# Designing a nanobody against RsfS

The target is the ribosomal silencing factor RsfS.

Target sequence: MQGKALQEFVIDKIDDLKGQDIVTIDVQGKSSITDFMIICTGTSTRHVTSIAEHVEQESRAAGLMPLGIEGKSAADWVVVDLGDVIVHVMQEESRQLYELEKLWG

Starting nanobody, numbered sequentially along the chain: EVQLVESGGGLVQPGGSLTLSCAASGFTVSGTPMAWYRQAPGKKRELVAGVLPLDMGGYMDSVKGRFTISRDNAKNSVYLQMNSLRAEDTAVYYCAARYPPGDGGPTDYWGQGTLVTVSS

Predicted structure:
Amino acid sequence: MQGKALQEFVIDKIDDLKGQDIVTIDVQGKSSITDFMIICTGTSTRHVTSIAEHVEQESRAAGLMPLGIEGKSAADWVVVDLGDVIVHVMQEESRQLYELEKLWG
Amino acid sequence: EVQLVESGGGLVQPGGSLTLSCAASGFTVSGTPMAWYRQAPGKKRELVAGVLPLDMGGYMDSVKGRFTISRDNAKNSVYLQMNSLRAEDTAVYYCAARYPPGDGGPTDYWGQGTLVTVSS
């Protein structure tokens, strides 16, 4: 599962748990690490963790093994590395401090 | 205790270069997002650059192609390489991170800043 299909899959899994303010950033040509960043907001550390774990678990169940998941212990920002897509699940304060859409958009 | 300490600021001529350092203590920079902000006299503080998990560096348009952010895990430090400096880059530069030091949840941490003056 690649490209648009992978993006749609991830957005659907974020929506399952009501992740907020979903944004996709095309970083092809700007980064060698991934093709797309998908960013969403969780309302609490528990909500952030739940979204990230849901994406990780459903990707694995669909046969796309995640390369990694980071940040679960703090859970203000959890990253799920799916290779062609990196998913950022963040609380609003971290999203505002790092302004990913401006730095990479 | 979480601390961020910037250094490397100074007086430089237009077109010159400086390297700013941000030494972190109380947490590890490895895997932690870090940002550089700056504040010119009489202006609001503005974002300059950030380094994300997996060492992805991002930049505001005003500095793209001239500034490079990097991370040195061995020294627990973040750097801002500034090239082709201009008078409008004159500002106090701050290192920033959001980090959870314990059970109280994440908090924003800022250094005291380092002054960069670009003048002929």

All structures and binding effects here, however plausible, are computed predictions rather than measurements.

## 1. Variant G57I+T107K

Problem. The binder's Gly57, in CDR2, grazes target Trp104, while its Thr107, in CDR3, has no lasting contact with the target. Would G57I+T107K outcompete the starting design?

Solution. Yes, it is predicted to, and it becomes the running best. Ile57 still only grazes Trp104, and Lys107 finds no steady partner. Binder Leu52 gains contact with target Leu103, which loses its backbone hydrogen bond to binder Tyr59. These contacts do not explain the gain, and neither change can be credited alone.

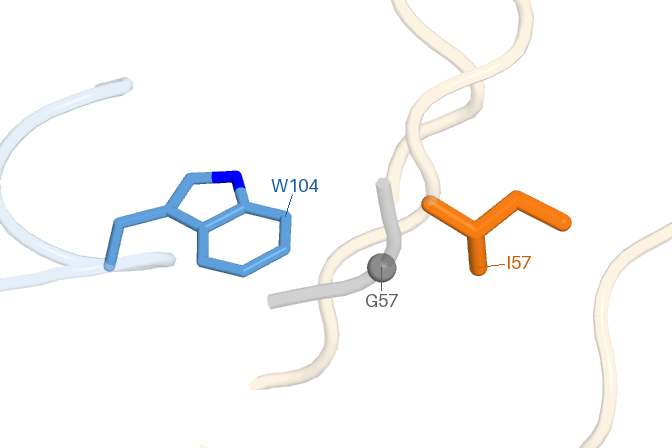
G57I beside target Trp104, with the old side chain in gray, the new one in orange and the target in blue. Throughout, dashed lines are the polar contacts of just the one model drawn; the description keeps to bonds found in a majority of the models.

## 2. Variant R98S

Problem. The binder's CDR3 Arg98 lies against target Glu93, Ser94 and Tyr98. It forms a salt bridge with Glu93 and hydrogen bonds to Ser94 and, through its backbone, Tyr98. Is R98S harmful or helpful to the complex?

Solution. Very harmful, by prediction. Serine keeps the hydrogen bonds, and binder Pro106 gains contact with target Gln91, but the contact and salt bridge with Glu93 disappear. A short, neutral side chain probably cannot replace arginine's reach and charge on this acidic surface.

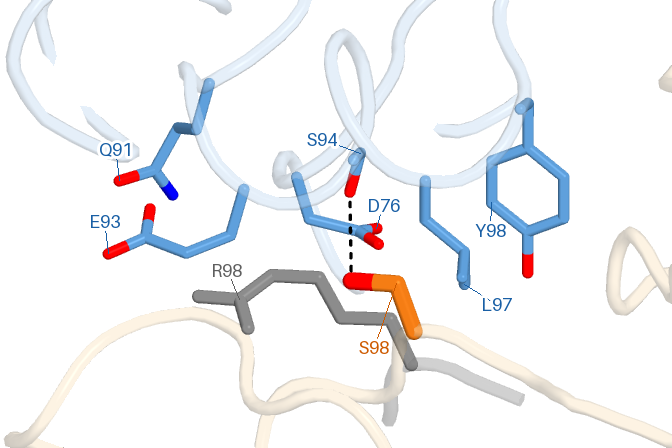
R98S with target Asp76, Glu93, Ser94 and Tyr98 among its neighbors.

## 3. Variant A96E

Problem. The binder's Ala96, in CDR3, just brushes target Leu97. Does binding go up, go down or stay flat after A96E?

Solution. Predicted binding goes down. Glu96 meets target Leu97 and Tyr98 and hydrogen-bonds to the latter. Among other shifts, however, the hydrogen bonds from binder Tyr37 to target Glu99 and from the binder's Arg98 backbone to target Tyr98 are lost. Fitting a larger, charged group here seems to cost more than its new contacts repay.

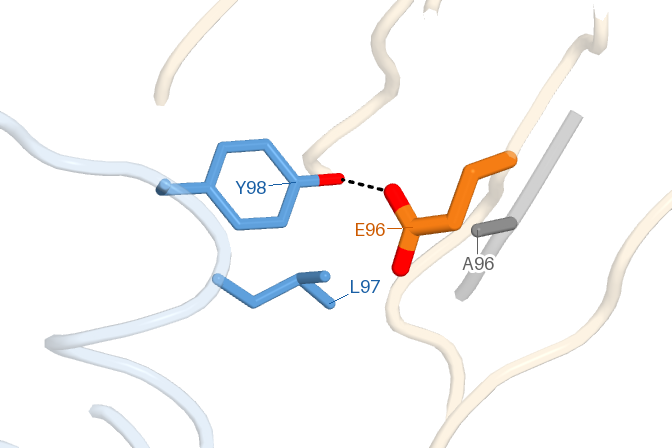
A96E beside target Leu97 and Tyr98.

## 4. Variant L52D

Problem. The binder's Leu52, in CDR2, rests against target Trp77, Leu100 and Leu103. Determine whether binding rises after L52D.

Solution. No, it is predicted to fall. Of those partners, Asp52 keeps only Trp77. Contacts also shift in CDR3, where binder Pro106 leaves target Asp76. The likely trouble is that a carboxylate must shed water to enter this hydrophobic patch and receives little in return.

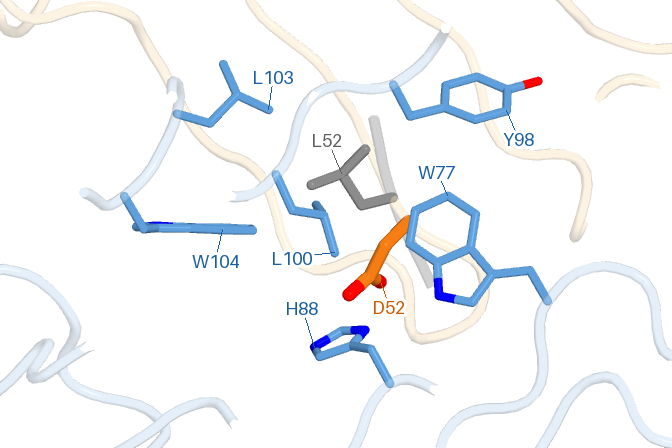
L52D amid target Trp77, His88, Tyr98, Leu100, Leu103 and Trp104.

## 5. Variant R98K+P106L

Problem. In the binder's CDR3, Arg98 engages target Glu93, Ser94 and Tyr98, and Pro106 leans on target Asp76. Is R98K+P106L a weaker or stronger partner than the running best?

Solution. Much weaker, according to the prediction. No reliable bound arrangement emerges, so there are no new contacts to interpret. Lysine keeps the charge but lacks arginine's broad hydrogen-bonding group, while leucine removes proline's restraint on the loop. Either change, or both, could be responsible.

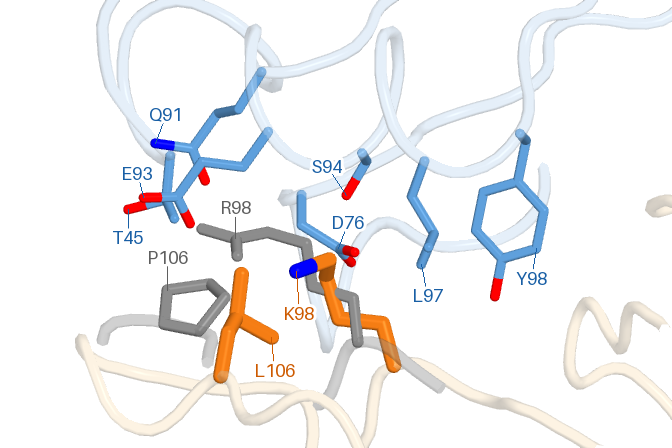
R98K+P106L with nearby target residues, including Thr45, Asp76, Glu93, Ser94 and Tyr98.

## 6. Variant G58S+Y59H

Problem. The binder's Gly58 and Tyr59, in CDR2, each make only glancing contact with target Leu103. Is the G58S+Y59H version a better binder than the running best?

Solution. No, it is predicted to be a far poorer one. It cannot be placed on the target with confidence, so contacts offer no explanation. Glycine may permit a backbone shape that CDR2 needs, or tyrosine may support the loop, but this variant cannot separate those possibilities.

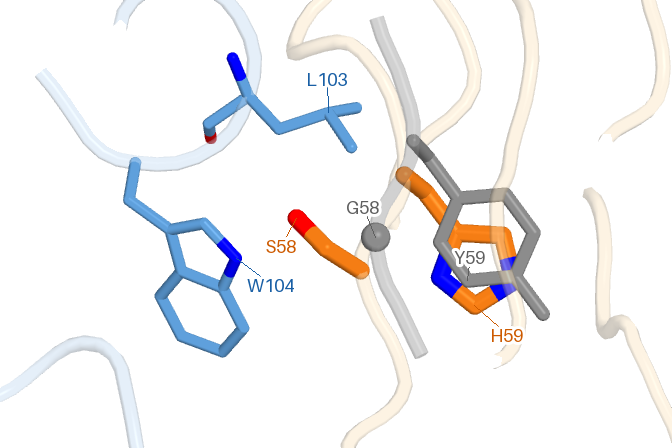
G58S+Y59H beside target Leu103 and Trp104.

## 7. Variant L52F

Problem. Binder Leu52 sits on the patch formed by target Trp77, Leu100 and Leu103. Would the L52F variant outcompete the running best?

Solution. Yes, by a wide predicted margin, and L52F joins G57I+T107K in the running best. Phe52 keeps leucine's partners and also reaches target Tyr98 and Trp104. Nearby, the backbone of binder Leu54 gains a hydrogen bond to target Glu70, and binder Met56 trades target Met37 for His88. The broad ring probably fills this aromatic, hydrophobic hollow more completely, which also fits the poor showing of aspartate.

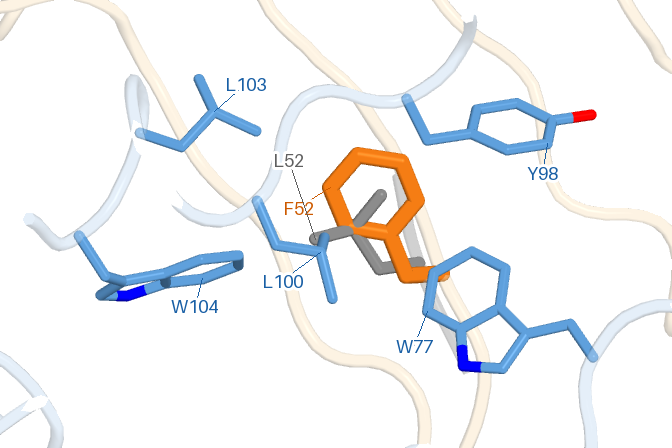
L52F amid target Trp77, Tyr98, Leu100, Leu103 and Trp104.

## 8. Variant D108S

Problem. The binder's Asp108, in CDR3, scarcely reaches target Leu97. Is D108S harmful or helpful to the complex?

Solution. Helpful, as modelled, and the change is carried into the running best. Ser108 makes no persistent target contact itself. Binder Ala96 and Arg98 settle against target Leu97, however, and Arg98 lies closer against target Asp76 while giving up its hydrogen bond to Ser94. Removing a negative charge beside a leucine, near an acidic surface, may let the loop seat better.

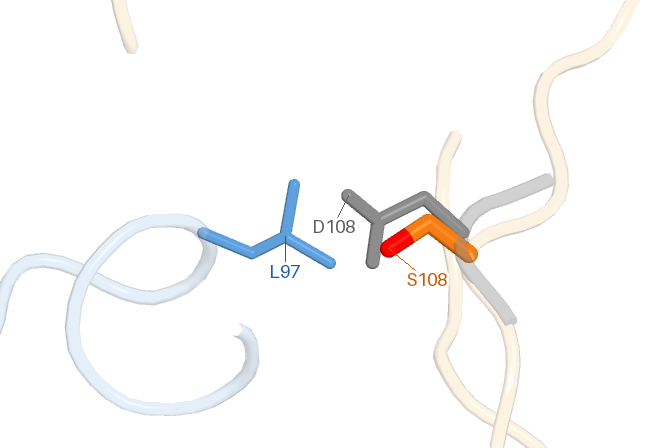
D108S beside target Leu97.

## 9. Variant P106D

Problem. Binder Pro106 now touches target Thr45 and Asp76. Up, down or flat: where does binding go after P106D?

Solution. Sharply down, in the prediction. Asp106 puts a negative charge close to target Asp76, and binder Arg98 loses its salt bridge to that same residue. Binder Pro101 gains contact with target Ala74 and Asp76, and binder Asp103 with target Ser44, without making up the loss. Charge repulsion is a likely cause, perhaps compounded by losing proline's rigidity.

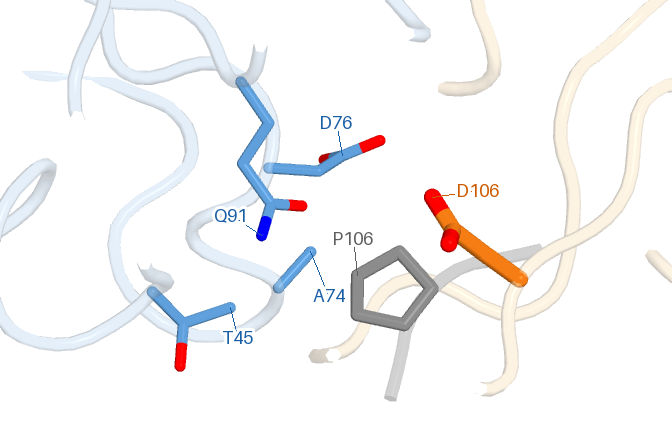
P106D near target Thr45, Ala74, Asp76 and Gln91.

## 10. Variant P33L

Problem. The binder's Pro33, in CDR1, nestles against target Trp77 and Tyr98, and its backbone hydrogen-bonds to that tyrosine. Does P33L make a weaker or stronger partner?

Solution. A far weaker one is predicted, with no dependable binding geometry. Proline's compact ring presumably fits against these aromatic side chains and positions the backbone, whereas leucine may crowd them or loosen the loop.

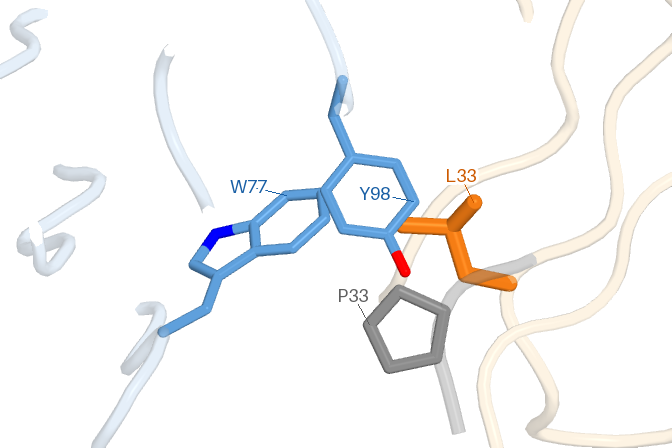
P33L beside target Trp77 and Tyr98.

## 11. Variant G58V+P106S

Problem. Binder Gly58 skims target Leu103 and Trp104, while binder Pro106 contacts target Thr45 and Asp76. Does G58V+P106S bind better than the running best?

Solution. No, its computed binding is much poorer. Val58 makes fuller contact with Leu103 and Trp104, but binder Phe52 loses those same partners, and binder Met60 leaves target Lys102. Ser106 has no stable target contact. Valine may displace the more useful phenylalanine, and serine may slacken CDR3, though their separate effects are unknown.

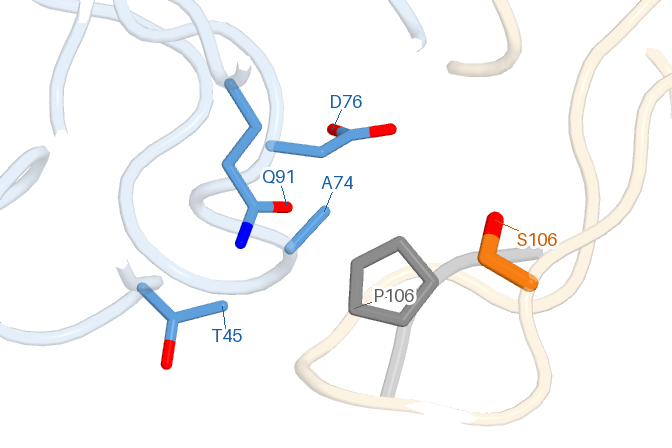
The P106S change near target Thr45, Ala74, Asp76 and Gln91.

## 12. Variant A96W

Problem. In the running best, binder Ala96 sits directly against target Leu97. Determine whether binding rises after A96W.

Solution. No, predicted binding falls steeply, and the modelled complex is too uncertain to show contacts. Together with the glutamate result, this suggests that the position has room only for a small side chain, even when the larger one is hydrophobic.

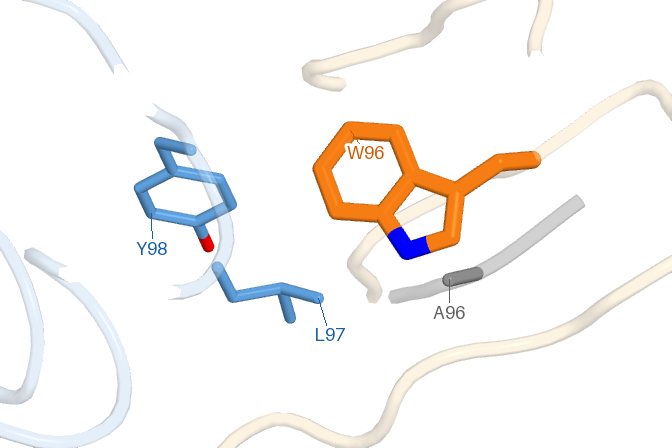
A96W beside target Leu97 and Tyr98.

## 13. Variant R98H

Problem. Binder Arg98 now spans target Asp76, Glu93, Ser94, Leu97 and Tyr98, with a salt bridge to Asp76 and a backbone hydrogen bond to Tyr98. Would R98H outcompete the running best?

Solution. No, it is expected to lose heavily. His98 hydrogen-bonds to target Asp76 and Ser94 and keeps the backbone bond, but lacks the salt bridge and the Leu97 contact. The loop's other contacts rearrange, with binder Ala96 also leaving Leu97. Shorter and mostly neutral, histidine seems unable to replace the ion pair with hydrogen bonds.

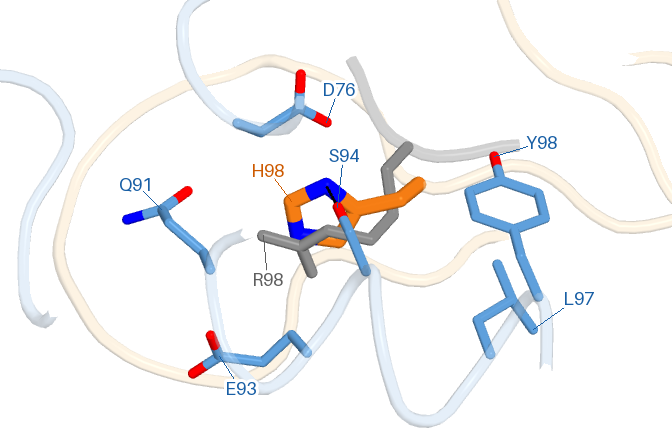
R98H among target Asp76, Gln91, Glu93, Ser94, Leu97 and Tyr98.

## 14. Variant F52Y

Problem. Binder Phe52 is surrounded by target Trp77, Tyr98, Leu100, Leu103 and Trp104. Is F52Y harmful or helpful?

Solution. Neither: the predicted effect is roughly neutral, and the running best keeps phenylalanine. Tyr52 retains the same contacts and adds a hydrogen bond to the backbone of target Tyr98. That bond may only repay the cost of taking the hydroxyl out of water, leaving the ring to do the work.

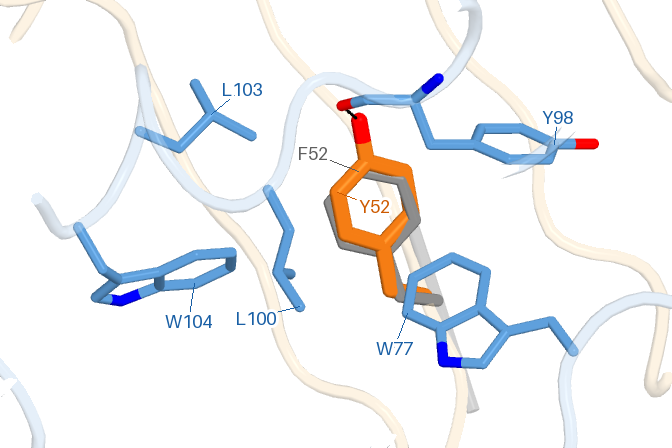
F52Y amid target Trp77, Tyr98, Leu100, Leu103 and Trp104.

## 15. Variant R98Y

Problem. Binder Arg98 pairs with target Asp76 and runs along the target helix bearing Glu93, Ser94, Leu97 and Tyr98. Is binding up, down or flat after R98Y?

Solution. Down, as computed. The new tyrosine keeps the backbone hydrogen bond and most of the contacts, but loses the salt bridge and Leu97. Binder Ala96 also parts from target Leu97, and binder Pro106 from target Thr45 and Asp76. A large ring apparently replaces some of arginine's surface contact without replacing its charge.

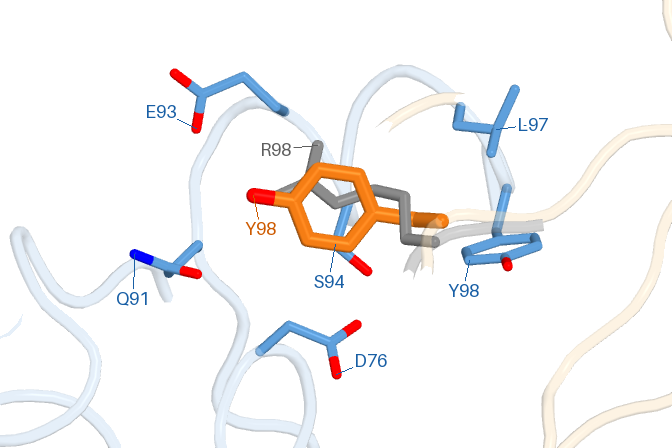
R98Y among target Asp76, Gln91, Glu93, Ser94, Leu97 and Tyr98.

## 16. Variant I57K

Problem. Binder Ile57 has only marginal contact with target Trp104. Is the I57K variant a weaker or stronger partner?

Solution. Neither, by prediction, so isoleucine stays. Lys57 makes the same marginal contact. Since hydrophobic and charged side chains fare alike, this position probably faces mostly solvent, and the gain from G57I+T107K is unlikely to reflect a specific hydrophobic contact by isoleucine.

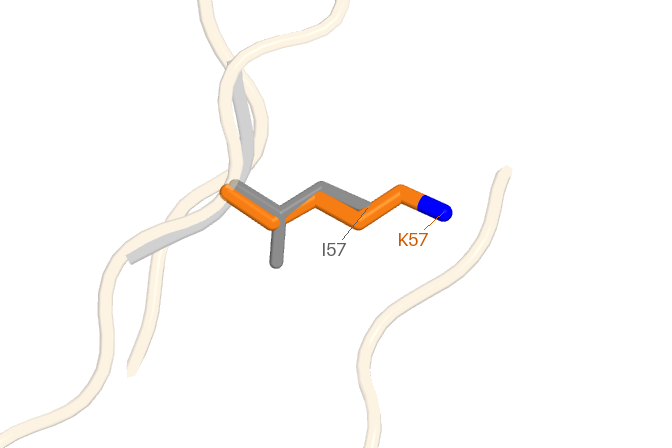
I57K, with no target residue close enough to be drawn.

## What RsfS wants from a binder

The best design overall carries L52F+G57I+T107K+D108S. It is predicted to bind far better than the start, with a confidently modelled interface.

Final sequence: EVQLVESGGGLVQPGGSLTLSCAASGFTVSGTPMAWYRQAPGKKRELVAGVFPLDMIGYMDSVKGRFTISRDNAKNSVYLQMNSLRAEDTAVYYCAARYPPGDGGPKSYWGQGTLVTVSS

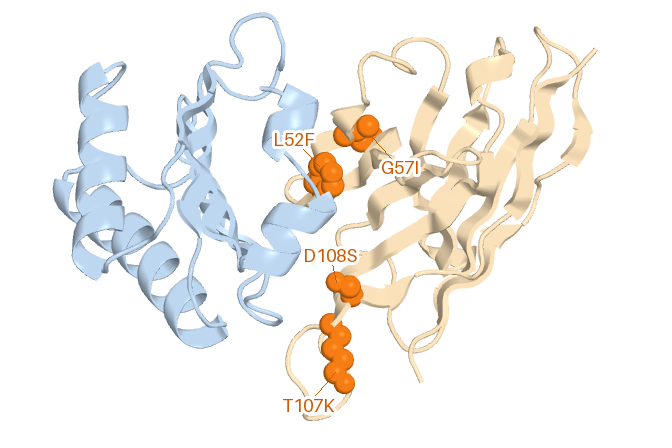
The whole final complex, with the target in pale blue, the binder in pale orange and the side chains that differ from the start as orange spheres.

The predictions favor an aromatic ring, phenylalanine or tyrosine, at binder position 52, in the hollow lined by target Trp77, Tyr98, Leu100, Leu103 and Trp104. They also favor arginine at binder position 98, where it can reach target Asp76 or Glu93. Around these anchors they prefer compact binder residues: Pro33 against target Trp77 and Tyr98, Ala96 against target Leu97, and Pro106 against target Thr45 and Asp76. Serine is preferred to aspartate at binder position 108, while position 57 accepts isoleucine or lysine.

The binder's framework residues Tyr37, Leu47, Met60 and Trp110 contact the target stretch from Leu97 to Leu103, and its Pro53, Leu54 and Met56 extend the CDR2 surface, though no variant tests them.

The predictions argue against acidic side chains at binder positions 52, 96 and 106, added bulk at 33 or 96, and replacing Arg98. Changing binder Gly58 also looks risky, although it is only tried alongside other changes. New contacts appear to be worth little when they come at the expense of the existing anchors.